The target was a DUF4279 domain-containing protein from Planctomycetia.

Target sequence: MGLTVYYYSTRPLAPAEADTIRRAAEVANEGRTWLGCEPVHFFPSDPVGHLLGGSKANLQPHPDDAASAARSELPDGTTRDMLDVLCQLSRDHAIDWALSHDYNTDLGFIRAGVCDGDVLAQIEAFADLGDALGDDALGDFDLE

Starting nanobody, numbered sequentially along the chain: EVQLVESGGGLVQAGGSLRLSCVASGITVGDHILAWYRQPPGNERDWVATIYKPVLIYADSVKGRFTVSRDNAKNTLYLQMNSLEPEDTATYYCWDQFNKIWGQGTLVTVSS

Computed backbone of the complex, before any changes:
Amino acid sequence: MGLTVYYYSTRPLAPAEADTIRRAAEVANEGRTWLGCEPVHFFPSDPVGHLLGGSKANLQPHPDDAASAARSELPDGTTRDMLDVLCQLSRDHAIDWALSHDYNTDLGFIRAGVCDGDVLAQIEAFADLGDALGDDALGDFDLE
Amino acid sequence: EVQLVESGGGLVQAGGSLRLSCVASGITVGDHILAWYRQPPGNERDWVATIYKPVLIYADSVKGRFTVSRDNAKNTLYLQMNSLEPEDTATYYCWDQFNKIWGQGTLVTVSS
Repeated sequence: MGLTVYYYSTRPLAPAEADTIRRAAEVANEGRTWLGCEPVHFFPSDPVGHLLGGSKANLQPHPDDAASAARSELPDGTTRDMLDVLCQLSRDHAIDWALSHDYNTDLGFIRAGVCDGDVLAQIEAFADLGDALGDDALGDFDLE
Repeated sequence: EVQLVESGGGLVQAGGSLRLSCVASGITVGDHILAWYRQPPGNERDWVATIYKPVLIYADSVKGRFTVSRDNAKNTLYLQMNSLEPEDTATYYCWDQFNKIWGQGTLVTVSS
């Protein structure tokens, strides 16, 4: 299924600065086949000054896509890689990112290129928690 | 056809509260980046707040006083305005960032 991680710049940005960061993200995303996590992607910020984006993490790729990616010689893009792109952008452009996901509006921050230490674990725990809760929750009313 | 229709504006005394509504048609409010803007008399439109999924972003001038929310069943975006000040007097607009569509606006007047 997957979990969307959202990120937005904590300060407003001039249009030219935002455009520079969008292009830097496109470059930073290159060289990977993004199957387990979507690359960094920002929505249009007009007329809002804050960059806002989202990437779906915890993906299970279709077998055909996984086979094609294996032939490409490119490494998979992971959730860690997506966070590392945001960290790189944070360092290179002096941007802090506020992070959230579908079930937690206060996931953490990336500041001065450093991601809060528990962000990745929180994201990955939803894959594990979803497995433990989802299948069993639907069938457990038979437990008399 | 996408339409956004604001309502709930009116005259309120400083320190008071008011809730604005933006009813959408032609889109699902939960799937779009939506925002509130305001245009004070004789001035340009100023951004107030944005909502997308769990993300809520507020202009510094309204943080702690204004709250954006939505009701997916009614396809409606809300702006709860508390502790209103005369400087909040403006026409308030709903904005859909994906379609670049404005509502017609609703006037809020805050008196001393």

The structures and binding effects described here were predicted by computer, and none was measured in an experiment.

## Mutant 1: Y52L

In the binder's CDR2, Y52 lay against the target's Y6, F43 and L52. With Y52L, the binder was predicted to bind far less readily, and the starting design remained the baseline. The mutant could not be placed reliably on the target. Leucine is greasy but lacks a broad, flat ring, which this hydrophobic patch probably needed.

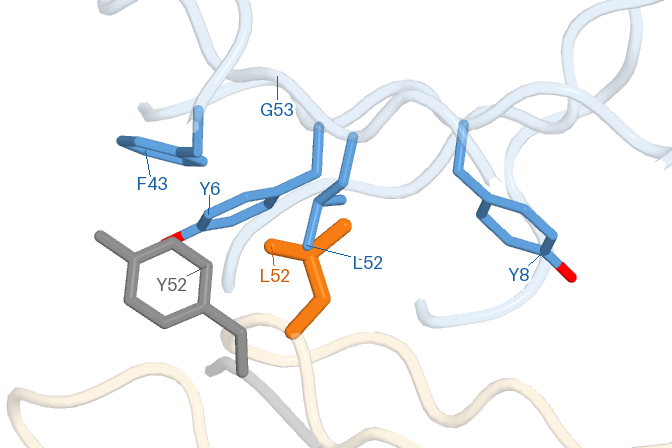
Y52L laid onto the earlier pose, with the old side chain gray, the new one orange, and target residues including Y6, F43 and L52 blue. In every panel, a dashed line is a polar contact in that particular model; the text follows the consensus of the predictions, so the two can differ.

## Mutant 2: I33W and F98M

The binder's I33, in CDR1, touched the target's F43, while F98, in CDR3, had no lasting contact. Predicted affinity following I33W and F98M turned out much lower, and both were dropped. No dependable complex emerged. A bulky tryptophan at an existing contact was the likelier cause, although the pair did not separate the effects.

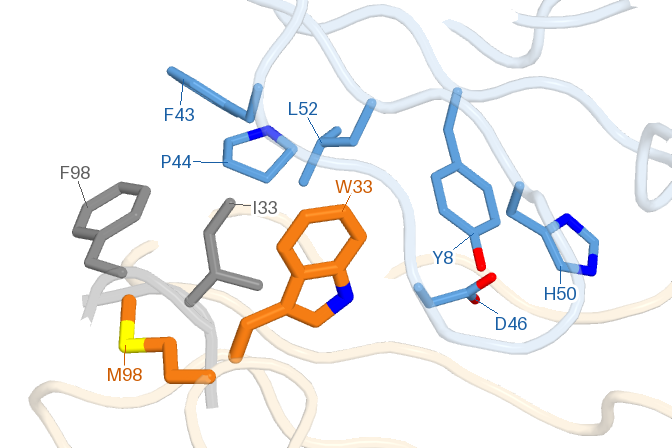
I33W and F98M, shown with target residues including F43, P44 and D46.

## Mutant 3: P54L

The binder's P54, in CDR2, rested on Y6 in a target strand. For P54L, the predicted call was a large reduction in binding, so proline stayed. The mutant's position on the target was uncertain. Leucine projects much farther than proline and may have found too little room.

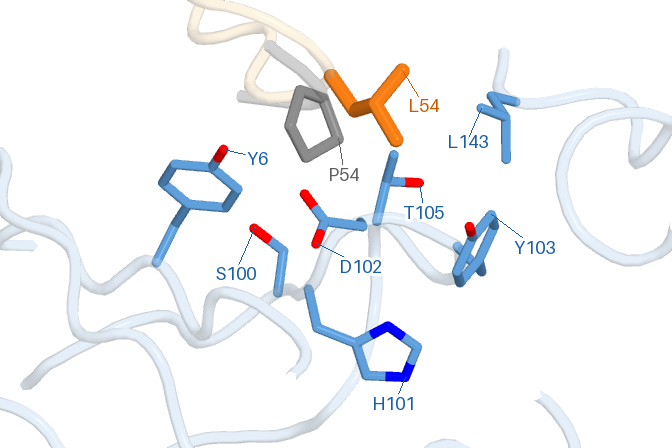
P54L near the target's Y6, S100, H101 and D102.

## Mutant 4: I57Y

Farther along CDR2, the binder's I57 contacted the target's Y8 and H50. The modeling suggested that I57Y loosened binding greatly relative to the baseline, which was retained. It gave no trustworthy binding geometry. Aromatic neighbors can welcome another ring, but a long, rigid tyrosine perhaps could not fit where the compact isoleucine had.

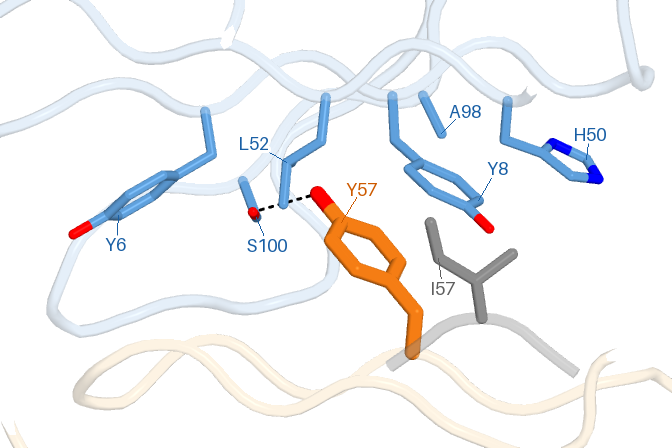
I57Y near the target's Y8, H50 and L52.

## Mutant 5: I33M and Q97D

The binder's I33 touched the target's F43, and Q97, in CDR3, hydrogen-bonded to the backbone of the target's P44. With I33M and Q97D, the predicted interaction benefited greatly, and this mutant became the baseline.

The binder shifted, with M33 lying against the target's S45 and D97 hydrogen-bonding to that serine. The binder's T50 gained contact with the target's P47, and its P54 with the target's S100 and H101, while its Y52 left the target's L52. A flexible methionine and a short hydrogen-bond acceptor may have suited this target loop, but neither could be given the credit alone.

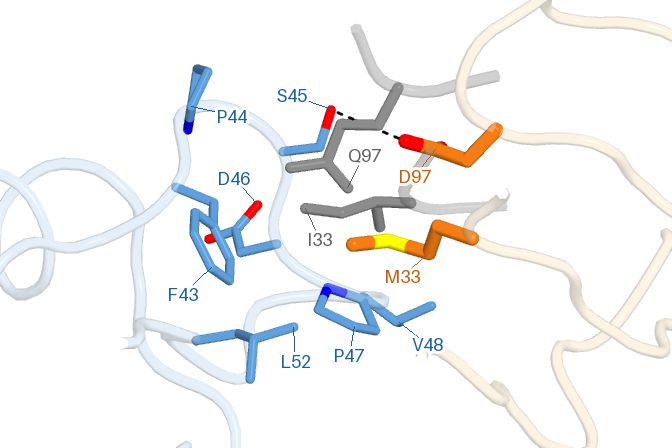
I33M and Q97D beside the target's F43, P44, S45, D46 and P47.

## Mutant 6: V55L and I57V

In CDR2, the binder's V55 sat against the target's Y6, Y8 and L52, and I57 against its Y8, P47 and H50. V55L and I57V together made predicted binding much weaker and were discarded. No convincing arrangement was found. One side chain gained a carbon and the other lost one, so crowding, a gap or both could have been responsible.

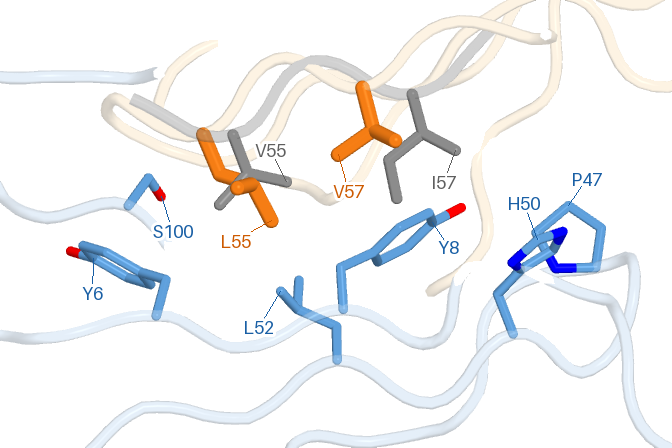
V55L and I57V with the target's Y6, Y8, P47, H50 and L52.

## Mutant 7: L56I

The backbone of the binder's L56, in CDR2, hydrogen-bonded to the target's Y8. Carrying L56I, the binder was expected to bind more readily, and the mutation entered the baseline.

I56 only grazed the target's Y8. The binder's framework Y37 gained contact with the target's V48, while its P54 lost contact with the target's S100 and H101 and a backbone hydrogen bond to T105. These contacts did not readily explain the gain. Isoleucine branches close to the backbone and may have favored a useful CDR2 shape.

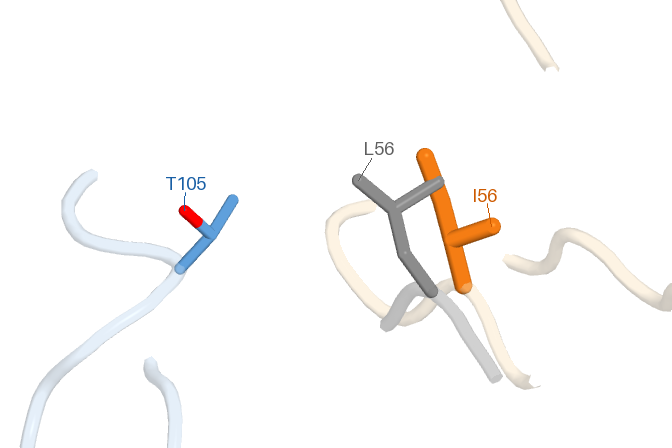
L56I, shown with the target's T105.

## Mutant 8: I57N

The binder's I57 met the target's Y8, P47 and H50. Computed affinity after I57N came out far lower, leaving the baseline unchanged. The mutant had no well-defined placement. Asparagine is roughly similar in size but polar, so this spot probably called for a nonpolar surface as well as a suitable shape.

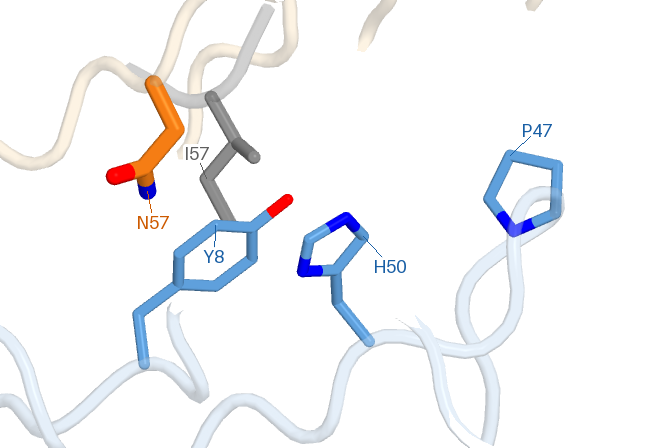
I57N beside the target's Y8, P47 and H50.

## Mutant 9: P54W and V55W

The binder's P54 touched the target's Y6, and V55 touched its Y6, Y8 and L52. For P54W with V55W, the prediction was sharply reduced binding, and neither was kept. The complex could not be modeled with confidence. Adjacent tryptophans probably overfilled the space against the target's strands, though either might have been enough.

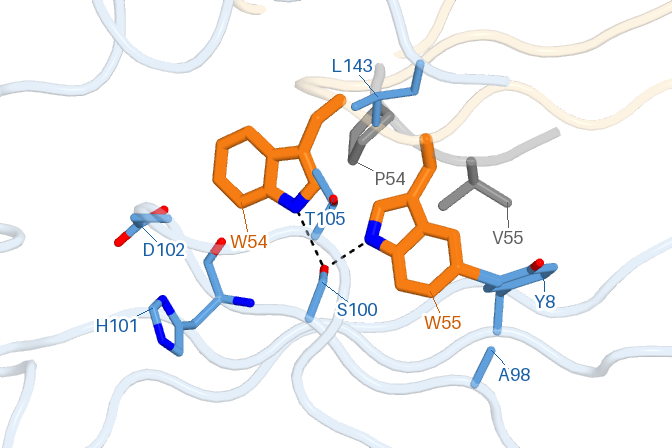
P54W and V55W near the target's Y8, S100, H101 and D102.

## Mutant 10: P54A

The binder's P54 still leaned on the target's Y6. The modeled complex suggested that P54A tightened binding, and this mutant became the baseline.

A54 kept the contact with the target's Y6 as the binder shifted. The binder's M33 gained contacts with the target's D46 and P47, and its T50 hydrogen-bonded to D46. The binder's Y37 left the target's V48, and its T50 and I57 left P47. Alanine is small and frees the backbone from proline's ring, which may have let the binder settle better against the target loop.

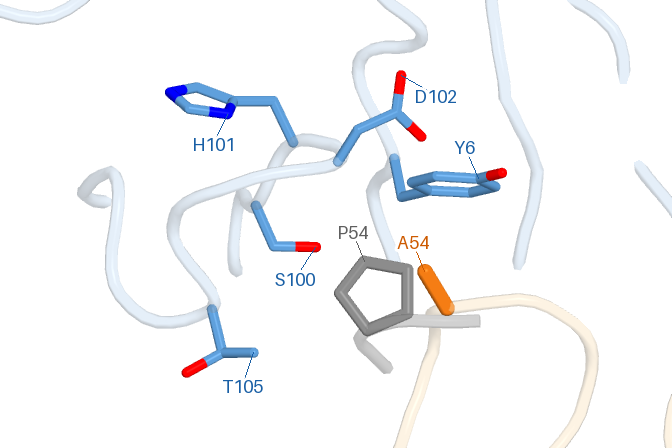
P54A near the target's Y6, S100 and H101.

## Mutant 11: Y52F and W95Y

The binder's Y52 lay on the target's F43 and L52, and W95, in CDR3, on the target's P47. With Y52F and W95Y, the predicted interaction was essentially unaffected, and the baseline stayed. Both new rings kept the same partners. Set beside Y52L, this suggested that the ring at binder position 52 mattered more than its hydroxyl, and that a smaller aromatic could serve at 95.

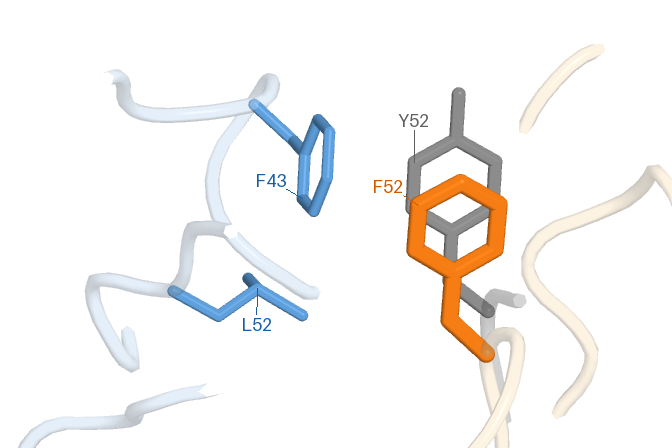
Y52F against the target's F43 and L52.

## Mutant 12: M33W

The binder's M33 now reached the target's S45, D46, P47 and L52. M33W made predicted binding far weaker and was set aside. No reliable binding mode remained. A rigid double ring probably could not follow the target loop as methionine did, consistent with the earlier mutant containing I33W.

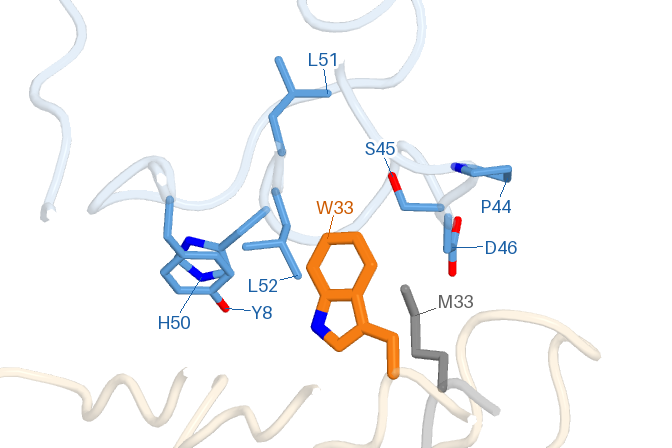
M33W near the target's S45, D46 and L52.

## Mutant 13: D97M

In this baseline, the binder's D97 rested against the target's P47. Given D97M, the binder was predicted to bind much less readily, so aspartate stayed. Its placement became uncertain. The earlier hydrogen bond to the target's S45 was already absent from the baseline, so the contacts explained little. A short, polar side chain may have suited the site or helped shape CDR3.

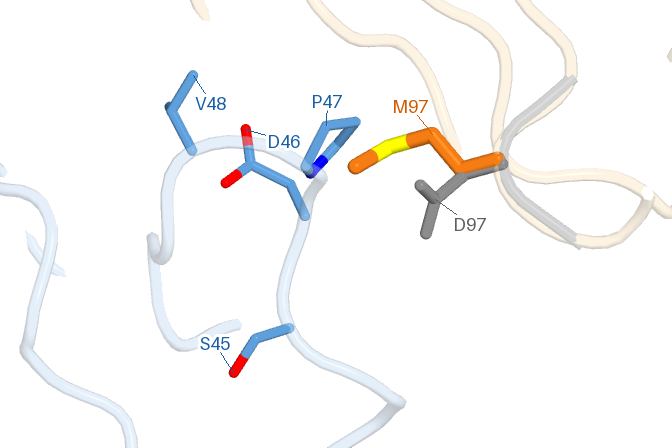
D97M laid onto the earlier pose, beside the target's S45, D46, P47 and V48.

## Mutant 14: T50Q and I57V

The binder's T50, in CDR2, touched and hydrogen-bonded to the target's D46, while I57 contacted the target's Y8 and H50. Expected affinity following T50Q and I57V fell steeply, and both were dropped. No credible complex was obtained. The longer glutamine may have misplaced the hydrogen-bonding group, and valine may have left a gap, but their effects could not be separated.

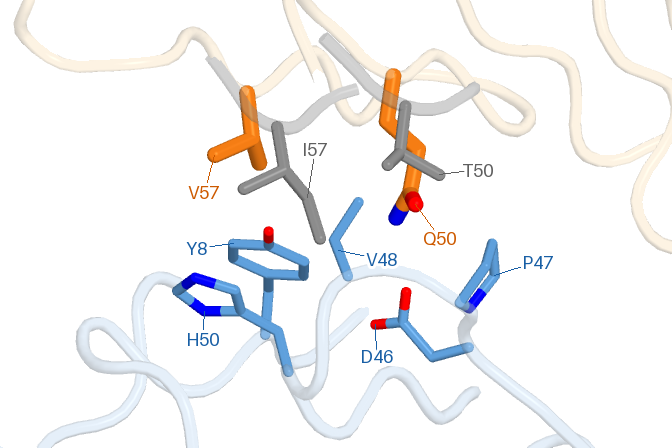
T50Q and I57V with the target's Y8, D46 and H50.

## Mutant 15: M33F

The binder's M33 spanned the target's S45, D46, P47 and L52. The predicted verdict on M33F was a large loss of binding, and methionine was retained. The mutant found no clear seat on the target. Phenylalanine is hydrophobic too, so its stiff, wide shape was the likelier problem.

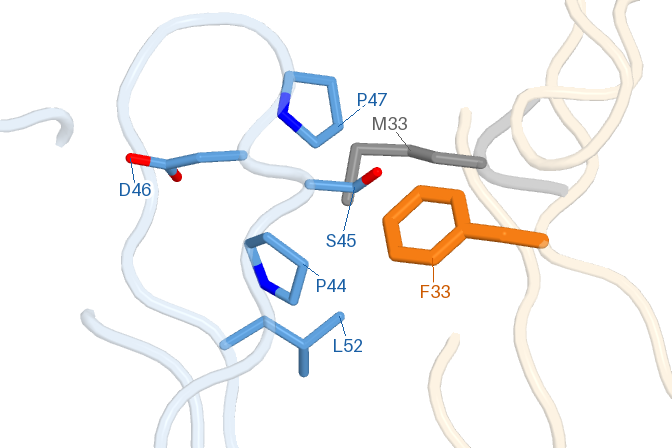
M33F beside the target's S45, D46, P47 and L52.

## Mutant 16: A35S and A54V

The binder's A35, in CDR1, just brushed the target's P47, and A54 touched the target's Y6. The modeled complex indicated that A35S with A54V loosened binding greatly, so the baseline stood.

S35 made no consistent contact, while V54 reached the target's D102 as well as Y6. The binder shifted, and its M33 and T50 both lost the target's D46, including the hydrogen bond. Valine may have levered the binder away, in keeping with the results for larger residues at 54, although S35 could have contributed.

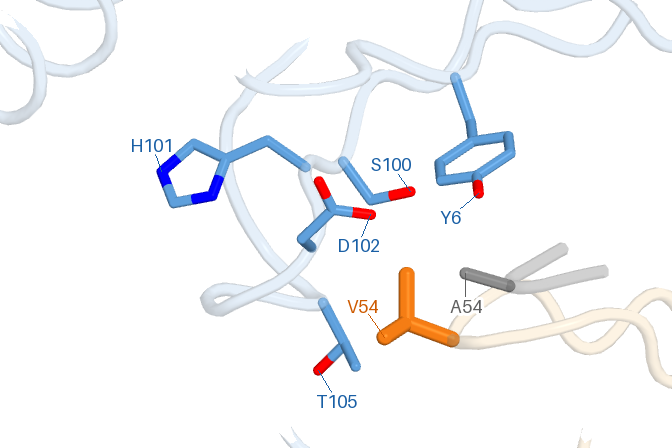
A54V near the target's Y6 and D102.

## Mutant 17: I57A and W95Y

The binder's I57 lay against the target's Y8 and H50, and W95 against the target's P47. With I57A and W95Y, the computed interaction suffered badly, and neither was carried forward. The binding geometry was left unresolved. W95Y had been tolerated alongside Y52F, so suspicion fell mainly on alanine, which removed most of the nonpolar surface at binder position 57.

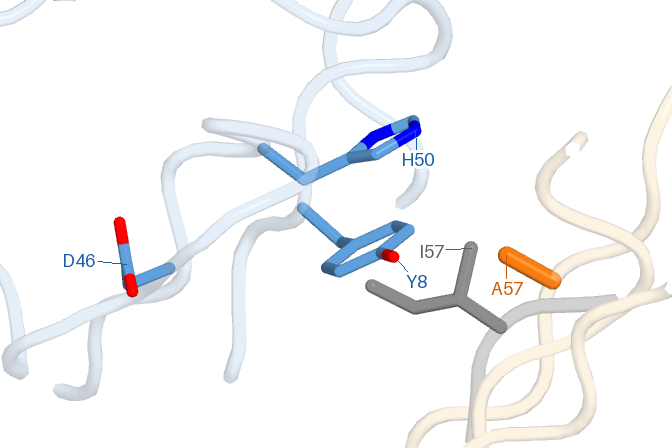
I57A near the target's Y8, D46 and H50.

## Mutant 18: M33I

M33I restored the binder's original residue where methionine touched the target's S45, D46, P47 and L52. It made predicted binding much weaker and was not kept. The mutant could not be positioned with confidence. Isoleucine had supported a complex in the starting design, but this later arrangement apparently depended on methionine's longer, unbranched reach.

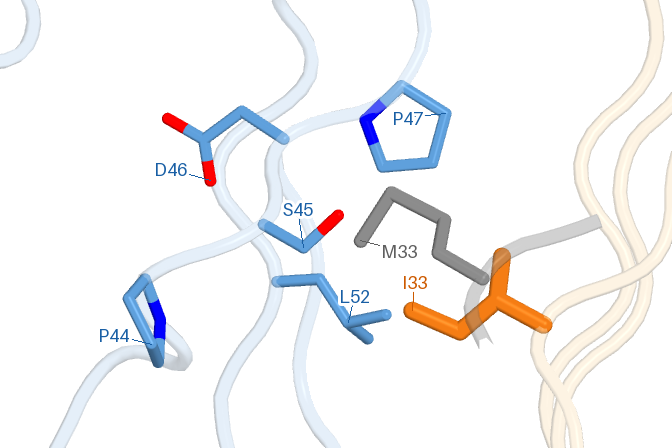
M33I beside the target's S45, D46, P47 and L52.

## The final design and the target's preferences

The best design was mutant 10, which carried I33M, P54A, L56I and Q97D. It had a confidently modeled interface and was predicted to bind far better than the starting nanobody.

Final sequence: EVQLVESGGGLVQAGGSLRLSCVASGITVGDHMLAWYRQPPGNERDWVATIYKAVIIYADSVKGRFTVSRDNAKNTLYLQMNSLEPEDTATYYCWDDFNKIWGQGTLVTVSS

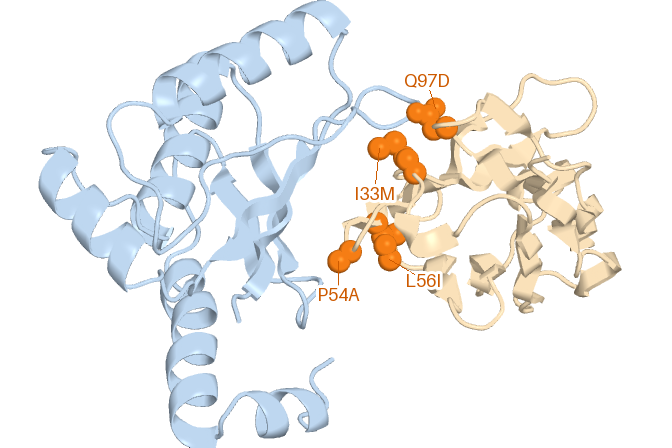
The final complex, with the target pale blue, the binder pale orange, and side chains that differ from the start as orange spheres.

Against the target's strand residues Y6, Y8 and L52 and nearby F43 and H50, the predictions favored a closely fitted, largely nonpolar CDR2. That meant an aromatic ring at binder position 52, a small alanine at 54 and isoleucine at 57, supported by isoleucine at 56. The binder's V55 also sat here and was only ever changed alongside another residue.

Along the target loop from S45 to P47, they favored flexible methionine at binder position 33, an aromatic at 95 and aspartate at 97, with T50 hydrogen-bonding to the target's D46. The binder's K53 touched the target's Y6 and F43, and its framework W47 touched the target's V48 and H50, but neither was varied.

The predictions argued against rings or a return to isoleucine at binder position 33, leucine at 52, bulk at 54 and methionine at 97. Every mutant that replaced the binder's I57 also fared poorly, whether the new side chain was larger, smaller or polar.